The target was a DUF2589 domain-containing protein from Stenotrophomonas, with the sequence: MFHLDKNPAVLSNVNVRIERHGDERALAVDVTFVTSTSNTVLDHFDKELRKSLFRKAKSGEQQQLPTIGGDHLTEIKIPSLEPIKVGHEFKGYEFQIDGELDATQPIVLVDVKLKKFVIAPKEGGSVELTFKASANVEPEEVAELTEALIRESVVLTLQPGKANEDAPQQEDLAA

The starting design was a 65-residue minibinder: GLTEAQYQYNYSKGERVFKYIKLNNIKFQDQPEGAEDPDDYETLEFDTLEEFMDVFLDVMESMNQ

The two are predicted to dock like this:
């Protein structure tokens, strides 16, 4: 499963919006993160993606150690390739941005959708991910996110919340 | 419940949000009917806190009722 565990990240943008839910309104955000992690995360987007972007070091090249849990696919296979957009989305996630100090409460959002992934291969078997996290929020969470925008970097945790996504209503399908 | 207390609480939250939106030039959007892509949303701009609170309090009432 795709996850990040207390990974350094840059919160590069916050967009606040009012959404429509029938006759009701809701407050929501789109938060853009930039982070780097092992290329093994690519397996959660497409089985062929990592092997399409990375290769093993050739004889005579410096051998680089893979990130934890990776293999020796550490070399960029297509150096001229610009960052690529990947349409895969993850739903039902939770994210946490740690506070700057032990006494500062973390920012925690639930039922988060991860979307608009842009992937850039990096030397040594890493990737840079740029993506948006979308969630419904309370006004206090908007304020906390906008304060976090000023920080040079944040510590980000992303994980699936539950196996099933909560639905706002039940609907008879196939019936 | 406590209608006046809820109003004051929501107003205080709105003041904090407005401050941060103005300080950081945060985009604040409204979803027009039928729009699904945020690129098509209407960007709202507020010159004063009062203009912002007209929108914000209406949203908070919808969320909490």
């Amino acid at each position: 499963m795709f996850h990040l565990d207390k990974n350094p990240a840059v919160l590069s943008n916050v967009n606040v919006r009012i959404e429509r839910h029938g006759d009701e309104r809701a407050l929501a955000v789109d938060v853009t993160f930039v982070t780097s992690t092992s290329n093994t995360v690519l397996d959660h987007f497409d089985k062929e993606l990592r092997k399409s972007l990375f290769r093993k070091a050739k004889s005579g090249e410096q051998q680089q150690l893979p990130t934890i849990g990776g293999d020796h696919l550490t070399e960029i296979k297509i150096p001229s390739l610009e960052p690529i957009k990947v349409g895969h989305e993850f739903k039902g996630y939770e994210f946490q941005i740690d506070g700057e100090l032990d006494a500062t409460q973390p920012i925690v959002l639930v039922d988060v959708k991860l979307k608009k992934f842009v992937i850039a291969p990096k030397e040594g078997g890493s990737v840079e991910l740029t993506f948006k996290a979308s969630a419904n929020v309370e006004p206090e969470e908007v304020a906390e996110l906008t304060e976090a925008l000023i920080r040079e970097s944040v510590v980000l945790t992303l994980q699936p919340g539950k196996a099933n996504e909560d639905a706002p209503q039940q609907e008879d399908l196939a019936a | 419940g406590l209608t006046e207390a809820q109003y004051q609480y929501n107003y205080s939250k709105g003041e904090r949000v407005f401050k941060y939106i103005k300080l950081n030039n945060i985009k604040f959007q409204d979803q027009p009917e039928g729009a699904e892509d945020p690129d098509d949303y209407e960007t709202l701009e507020f010159d004063t806190l009062e203009e912002f609170m007209d929108v914000f309090l209406d949203v908070m009432e919808s969320m909490n009722q």

The site comprised a target strand around Val16 to Arg20, the nearby Arg25 to Leu27 segment, and a helix spanning Pro139 to Ile150. The binder paired its own strand with the target's, laid its first helix against the target helix, and reached target Ile18, Arg25 and Pro139 with its second helix. All structures and outcomes were computed, and none was confirmed experimentally. Each mutant was made from, and compared with, the best binder so far, termed the reference.

## Gln31Glu and Ser62Glu

In silico, affinity declined sharply with Gln31Glu and Ser62Glu. Binder Gln31, on the strand, had hydrogen-bonded to target Ile18 and Arg20, and Ser62, on the binder's second helix, to the backbone of target Arg25. The mutant could not be placed reliably, leaving the cause unresolved.

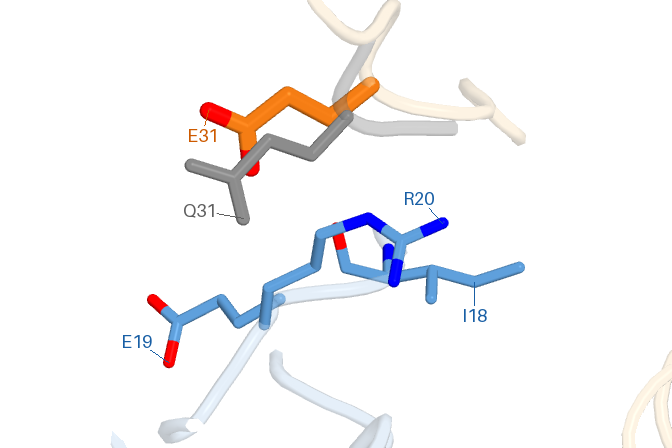
Gln31Glu is shown with the old side chain in gray, the new in orange, and target Ile18, Glu19 and Arg20 in blue. In every panel, a dashed line is a polar contact in that particular model; the discussion ignores those that don't recur across predictions.

## Phe56Trp

Phe56Trp was predicted to come out far ahead of the reference if tested. On the second helix, phenylalanine had touched only target Pro139, whereas tryptophan also reached Leu27 and Val142. The larger ring probably filled this hydrophobic patch more completely. The mutant became the reference.

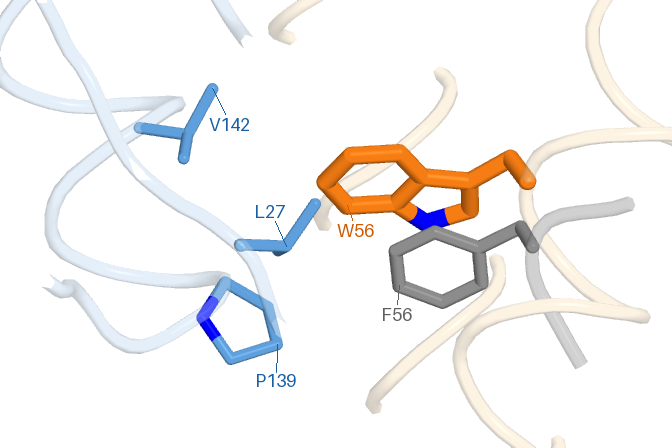
Phe56Trp is shown with target Leu27, Pro139 and Val142.

## Tyr20Ala

Relative to the reference, Tyr20Ala weakened the modelled association. The first-helix tyrosine had rested on target Thr146, Glu147 and Ile150. Alanine reached only Thr146, suggesting that a methyl group covered too little of the helix.

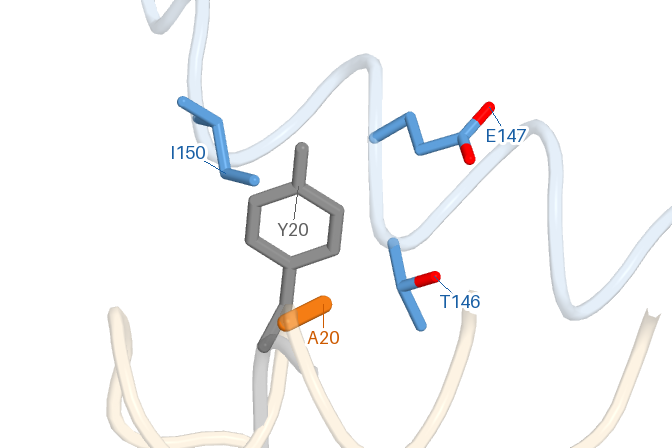
Tyr20Ala is shown with target Thr146, Glu147 and Ile150.

## Asn25Asp

The Asn25Asp mutant was expected to bind about as well as the reference and was not retained. This loop asparagine had only grazed target Asn13 and Val14, and aspartate made no persistent contact, so little seemed to be at stake.

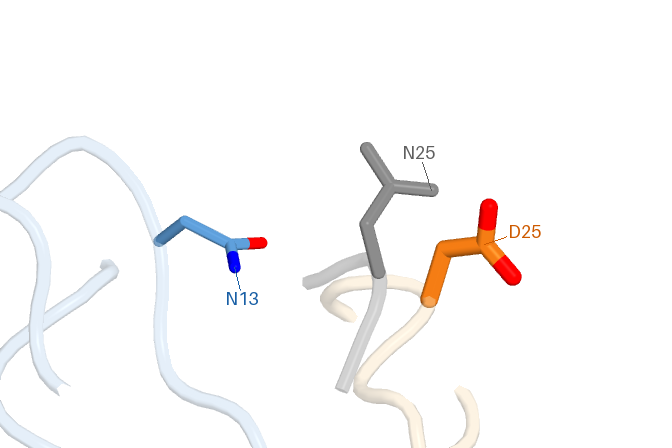
Asn25Asp is shown with target Asn13.

## Arg16Lys and Pro32Trp

With Arg16Lys and Pro32Trp in place, predicted binding was stronger, and both edits entered the reference. On the first helix, lysine kept arginine's salt bridge to target Glu147 but not that to Glu140. In the loop after the binder's strand, tryptophan lay against target Arg20, which proline had scarcely reached, while binder Asp30 switched its salt bridge from target Arg25 to Arg20. This comparison alone could not apportion the gain.

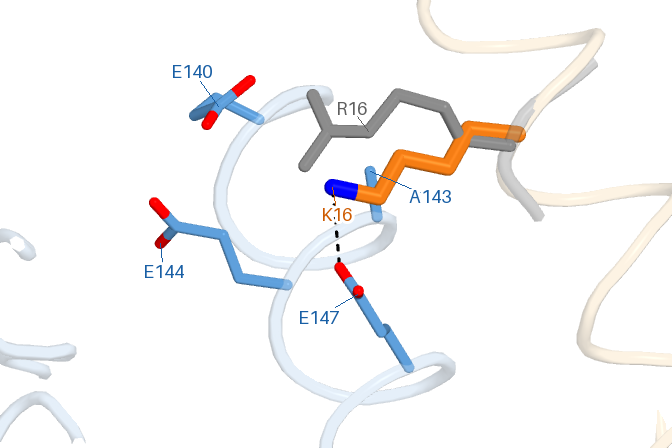
Arg16Lys is shown with target Glu140, Ala143, Glu144 and Glu147.

## Trp32Pro

The binder with Trp32Pro was a weaker predicted hit than the reference. Restoring proline removed both the packing against target Arg20 and that residue's salt bridge to binder Asp30. This reversion isolated a benefit of tryptophan, plausibly because its broad ring suits arginine's flat, charged end.

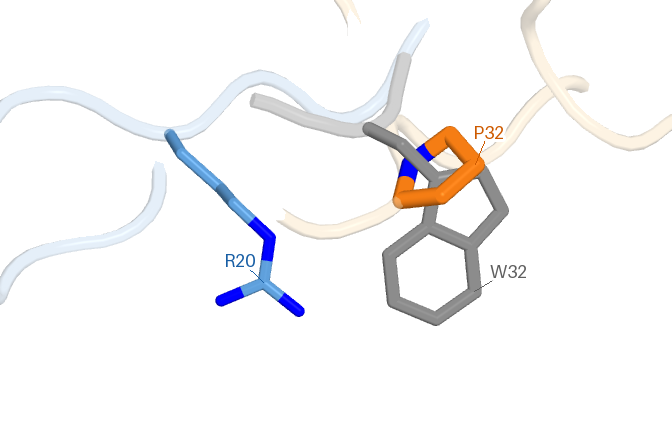
Trp32Pro is shown with target Arg20.

## Glu4Phe and Met63Leu

Computed affinity fell far below that of the reference with Glu4Phe and Met63Leu. Position 4, on the first helix, had no lasting target contact in either form. On the second helix, leucine kept methionine's contacts with target Ala26 and Leu27 and added Pro139. Binder Tyr20 lost its hydrogen bond to target Glu147, but the contacts hardly explained so large a decline.

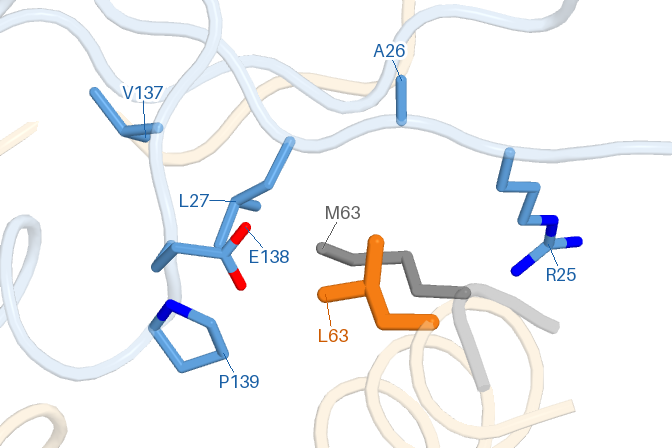
Met63Leu is shown with target residues including Ala26, Leu27 and Pro139.

## Lys13Ile

Lys13Ile was expected to come out level with the reference in a test and was not kept. Both side chains packed from the first helix against target Pro139 and Glu140. New packing elsewhere, including binder Leu23 on target Ile150, may have offset the contacts lost by binder Lys16.

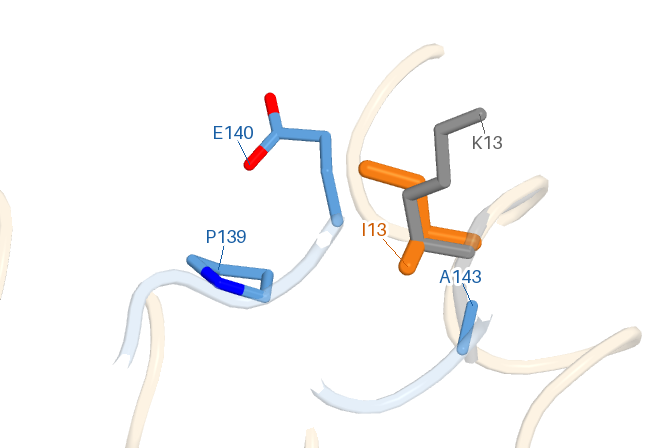
Lys13Ile is shown with target Pro139, Glu140 and Ala143.

## Phe28Tyr and Met60Tyr

Together, Phe28Tyr and Met60Tyr weakened the predicted association. The strand's new tyrosine still met target Val16 and Ile18, whereas that on the second helix kept target Pro139 but lost Leu27. Polar hydroxyls may have suited these nonpolar surfaces poorly, although neither edit was examined alone.

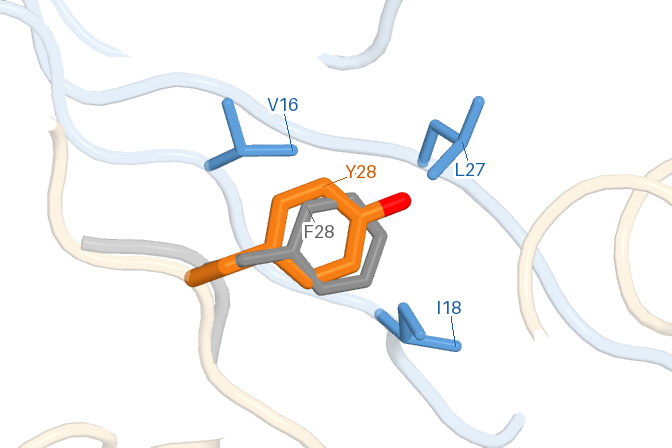
Phe28Tyr is shown with target Val16, Ile18 and Leu27.

## Tyr20Leu and Gln31Val

The mutant carrying Tyr20Leu and Gln31Val was predicted to bind far less avidly than the reference. Binder Tyr20 and Gln31 had hydrogen-bonded to target Glu147 and Arg17, respectively. Neither new side chain could form such bonds, but without a dependable model of the complex this explanation remained tentative.

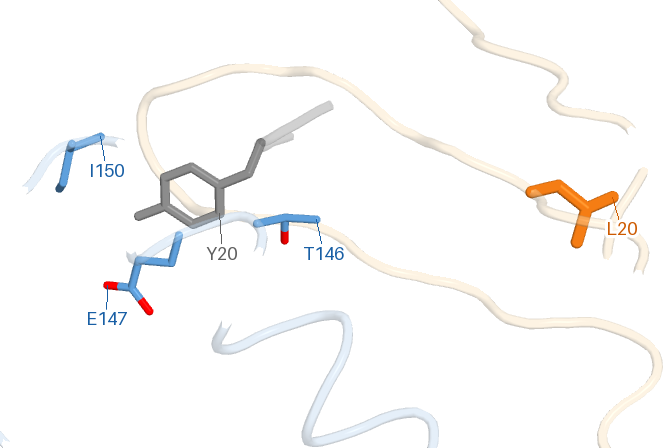
Tyr20Leu is overlaid on the reference pose, with target Thr146, Glu147 and Ile150.

## Val59Asp and Met63Leu

With Val59Asp and Met63Leu in the second helix, modelled binding was much weaker. Valine had contacted target Ile18 and Leu27; aspartate lost Leu27 and formed a salt bridge with target Arg25, which the new leucine also touched. A charge in this hydrophobic patch was probably costly, but both mutants containing Met63Leu fared badly, so aspartate could not be singled out.

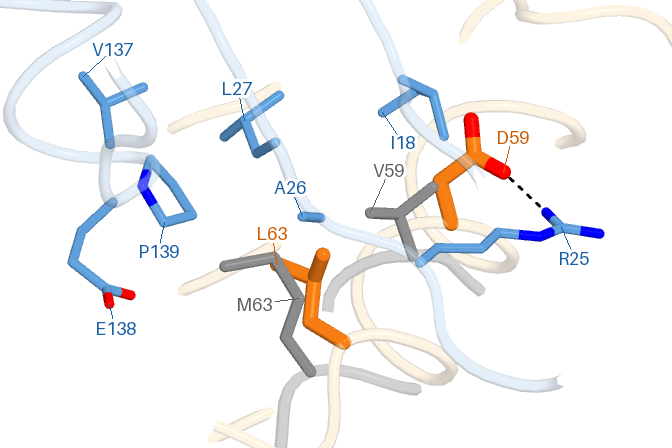
Val59Asp and Met63Leu are shown with target residues including Ile18, Arg25, Ala26 and Leu27.

## Phe28Trp and Trp32Tyr

The binder with Phe28Trp and Trp32Tyr was computed to be a far weaker hit. The enlarged strand residue still touched target Val16 and Ile18, while the loop tyrosine failed to hold target Arg20. That loss echoed the proline reversion, although crowding at binder position 28 may also have contributed.

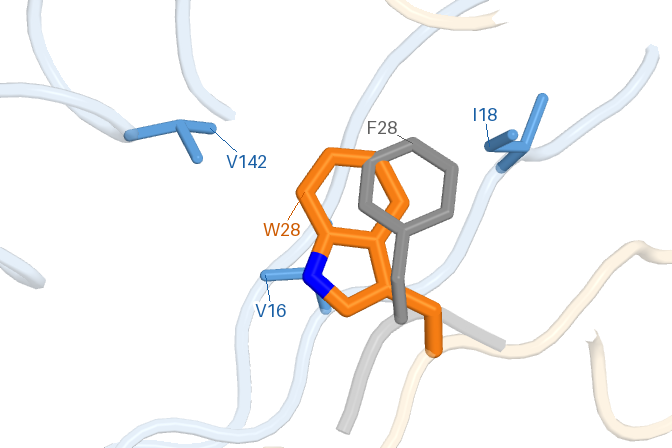
Phe28Trp is shown with target Val16, Ile18 and Val142.

## Tyr20Ala revisited

In silico, Tyr20Ala again lowered affinity, now in a reference carrying Lys16 and Trp32. Alanine retained target Thr146 but lost the packing and hydrogen bond with Glu147, supporting a role for tyrosine in both backgrounds.

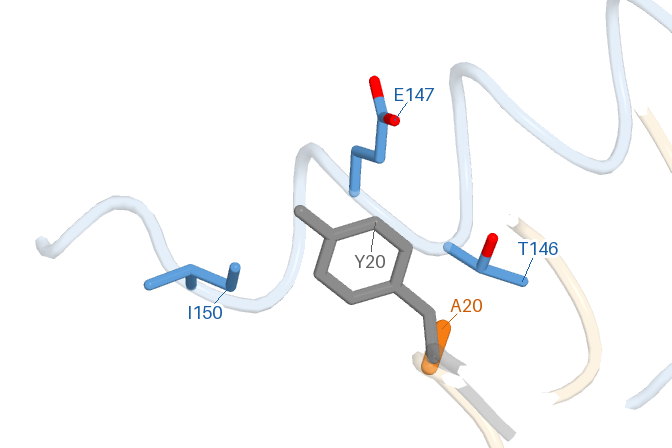
Tyr20Ala is shown with target Thr146, Glu147 and Ile150.

## Asn10Tyr

Asn10Tyr was predicted to match the reference if tested and was not adopted. Tyrosine, on the first helix, settled against target Pro139, which asparagine had merely brushed. Binder Lys13 lost its own contact with that proline, so one interaction apparently replaced another.

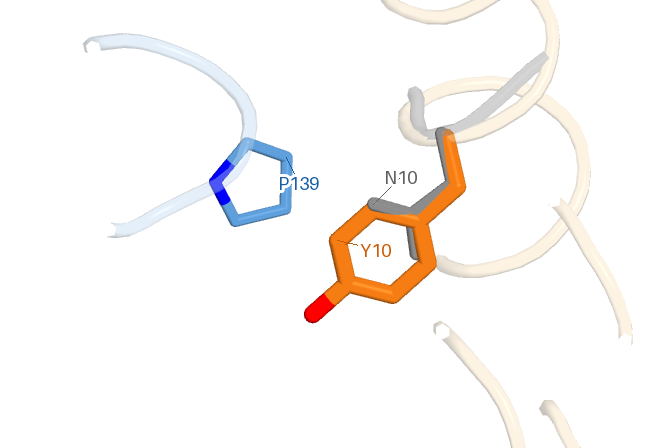
Asn10Tyr is shown with target Pro139.

## Tyr9Lys and Ser62Phe

Relative to the reference, Tyr9Lys with Ser62Phe weakened the computed association. The first-helix lysine gave up a marginal contact with target Glu140. Phenylalanine still lay against target Arg25 but lacked serine's hydrogen bond to its backbone, and binder Asp58 lost its hydrogen bond and salt bridge to the same arginine. Disruption of this polar network was a plausible cause, though the edits were not separated.

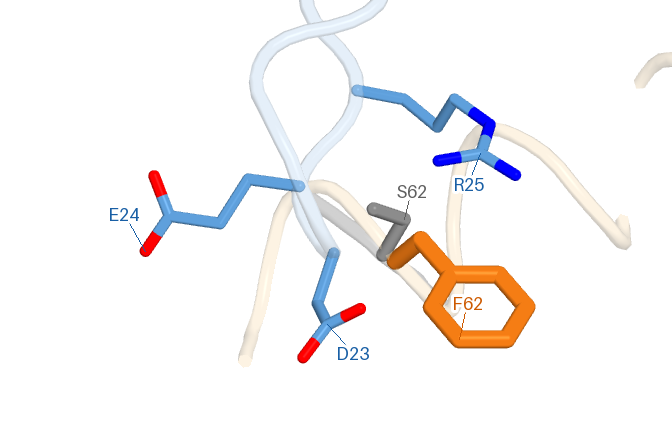
Ser62Phe is shown with target Asp23, Glu24 and Arg25.

## Lys16Trp

The Lys16Trp mutant was expected to bind much less avidly than the reference. Lysine had lain against target Ala143 and paired with Glu147. No trustworthy arrangement emerged for tryptophan, and its bulk may have mattered beyond its lack of charge, since Lys13Ile had lost the same salt bridge without evident cost.

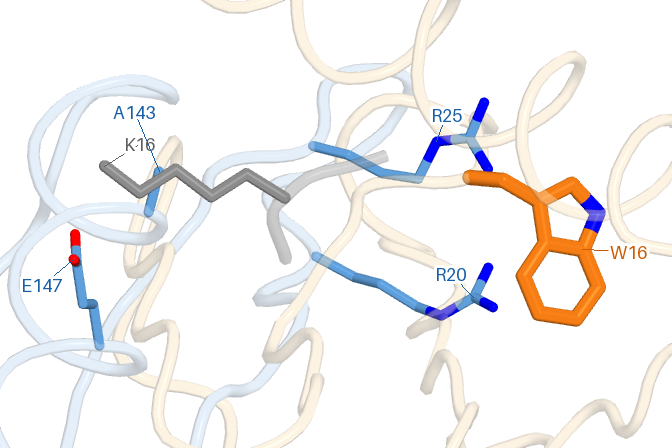
Lys16Trp is overlaid on the reference pose, with target Arg20, Arg25, Ala143 and Glu147.

## Asp30Val

With Asp30Val in place, predicted binding was far weaker than for the reference. This strand aspartate had formed a salt bridge with target Arg20, which valine could not supply. The mutant's placement was uncertain, so the importance of that charge pair remained an inference.

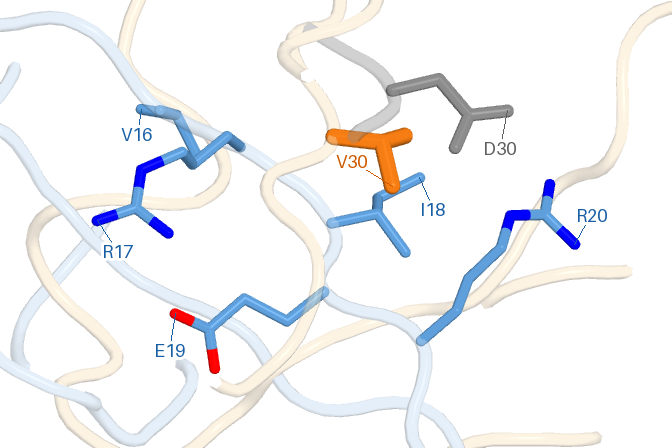
Asp30Val is overlaid on the reference pose, with target Val16 through Arg20.

## The resulting design

The best design combined Arg16Lys, Pro32Trp and Phe56Trp and was predicted to bind far better than the start: GLTEAQYQYNYSKGEKVFKYIKLNNIKFQDQWEGAEDPDDYETLEFDTLEEFMDVWLDVMESMNQ

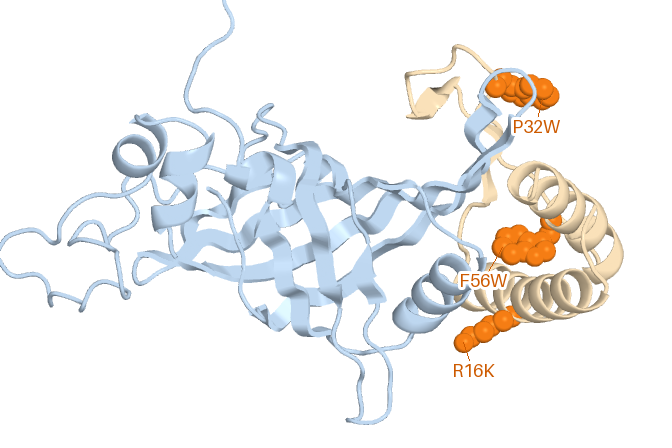
The whole complex is shown with the target in pale blue, the binder in pale orange, and side chains differing from the start as orange spheres.

The predictions favored a binder whose residues 27 to 31 paired with the target strand, with Asp30 and Trp32 offering a negative charge and a broad ring to target Arg20. Along the target helix, they favored binder Tyr20 and a flexible, basic residue at position 16, both facing target Glu147. The hydrophobic surface around target Ile18, Leu27, Pro139 and Val142 was best served by binder Trp56 and, on the weaker evidence of paired edits, by retaining Phe28, Val59, Met60 and Met63. Similar evidence supported keeping the binder's hydrogen-bonding Gln31 and Ser62.

The substitutions tried at binder positions 10, 13 and 25 made little difference. The predictions disfavored truncating binder Tyr20, placing a bulky aromatic at position 16, or giving up either partner of target Arg20, and, less certainly, introducing polar groups into the hydrophobic patch.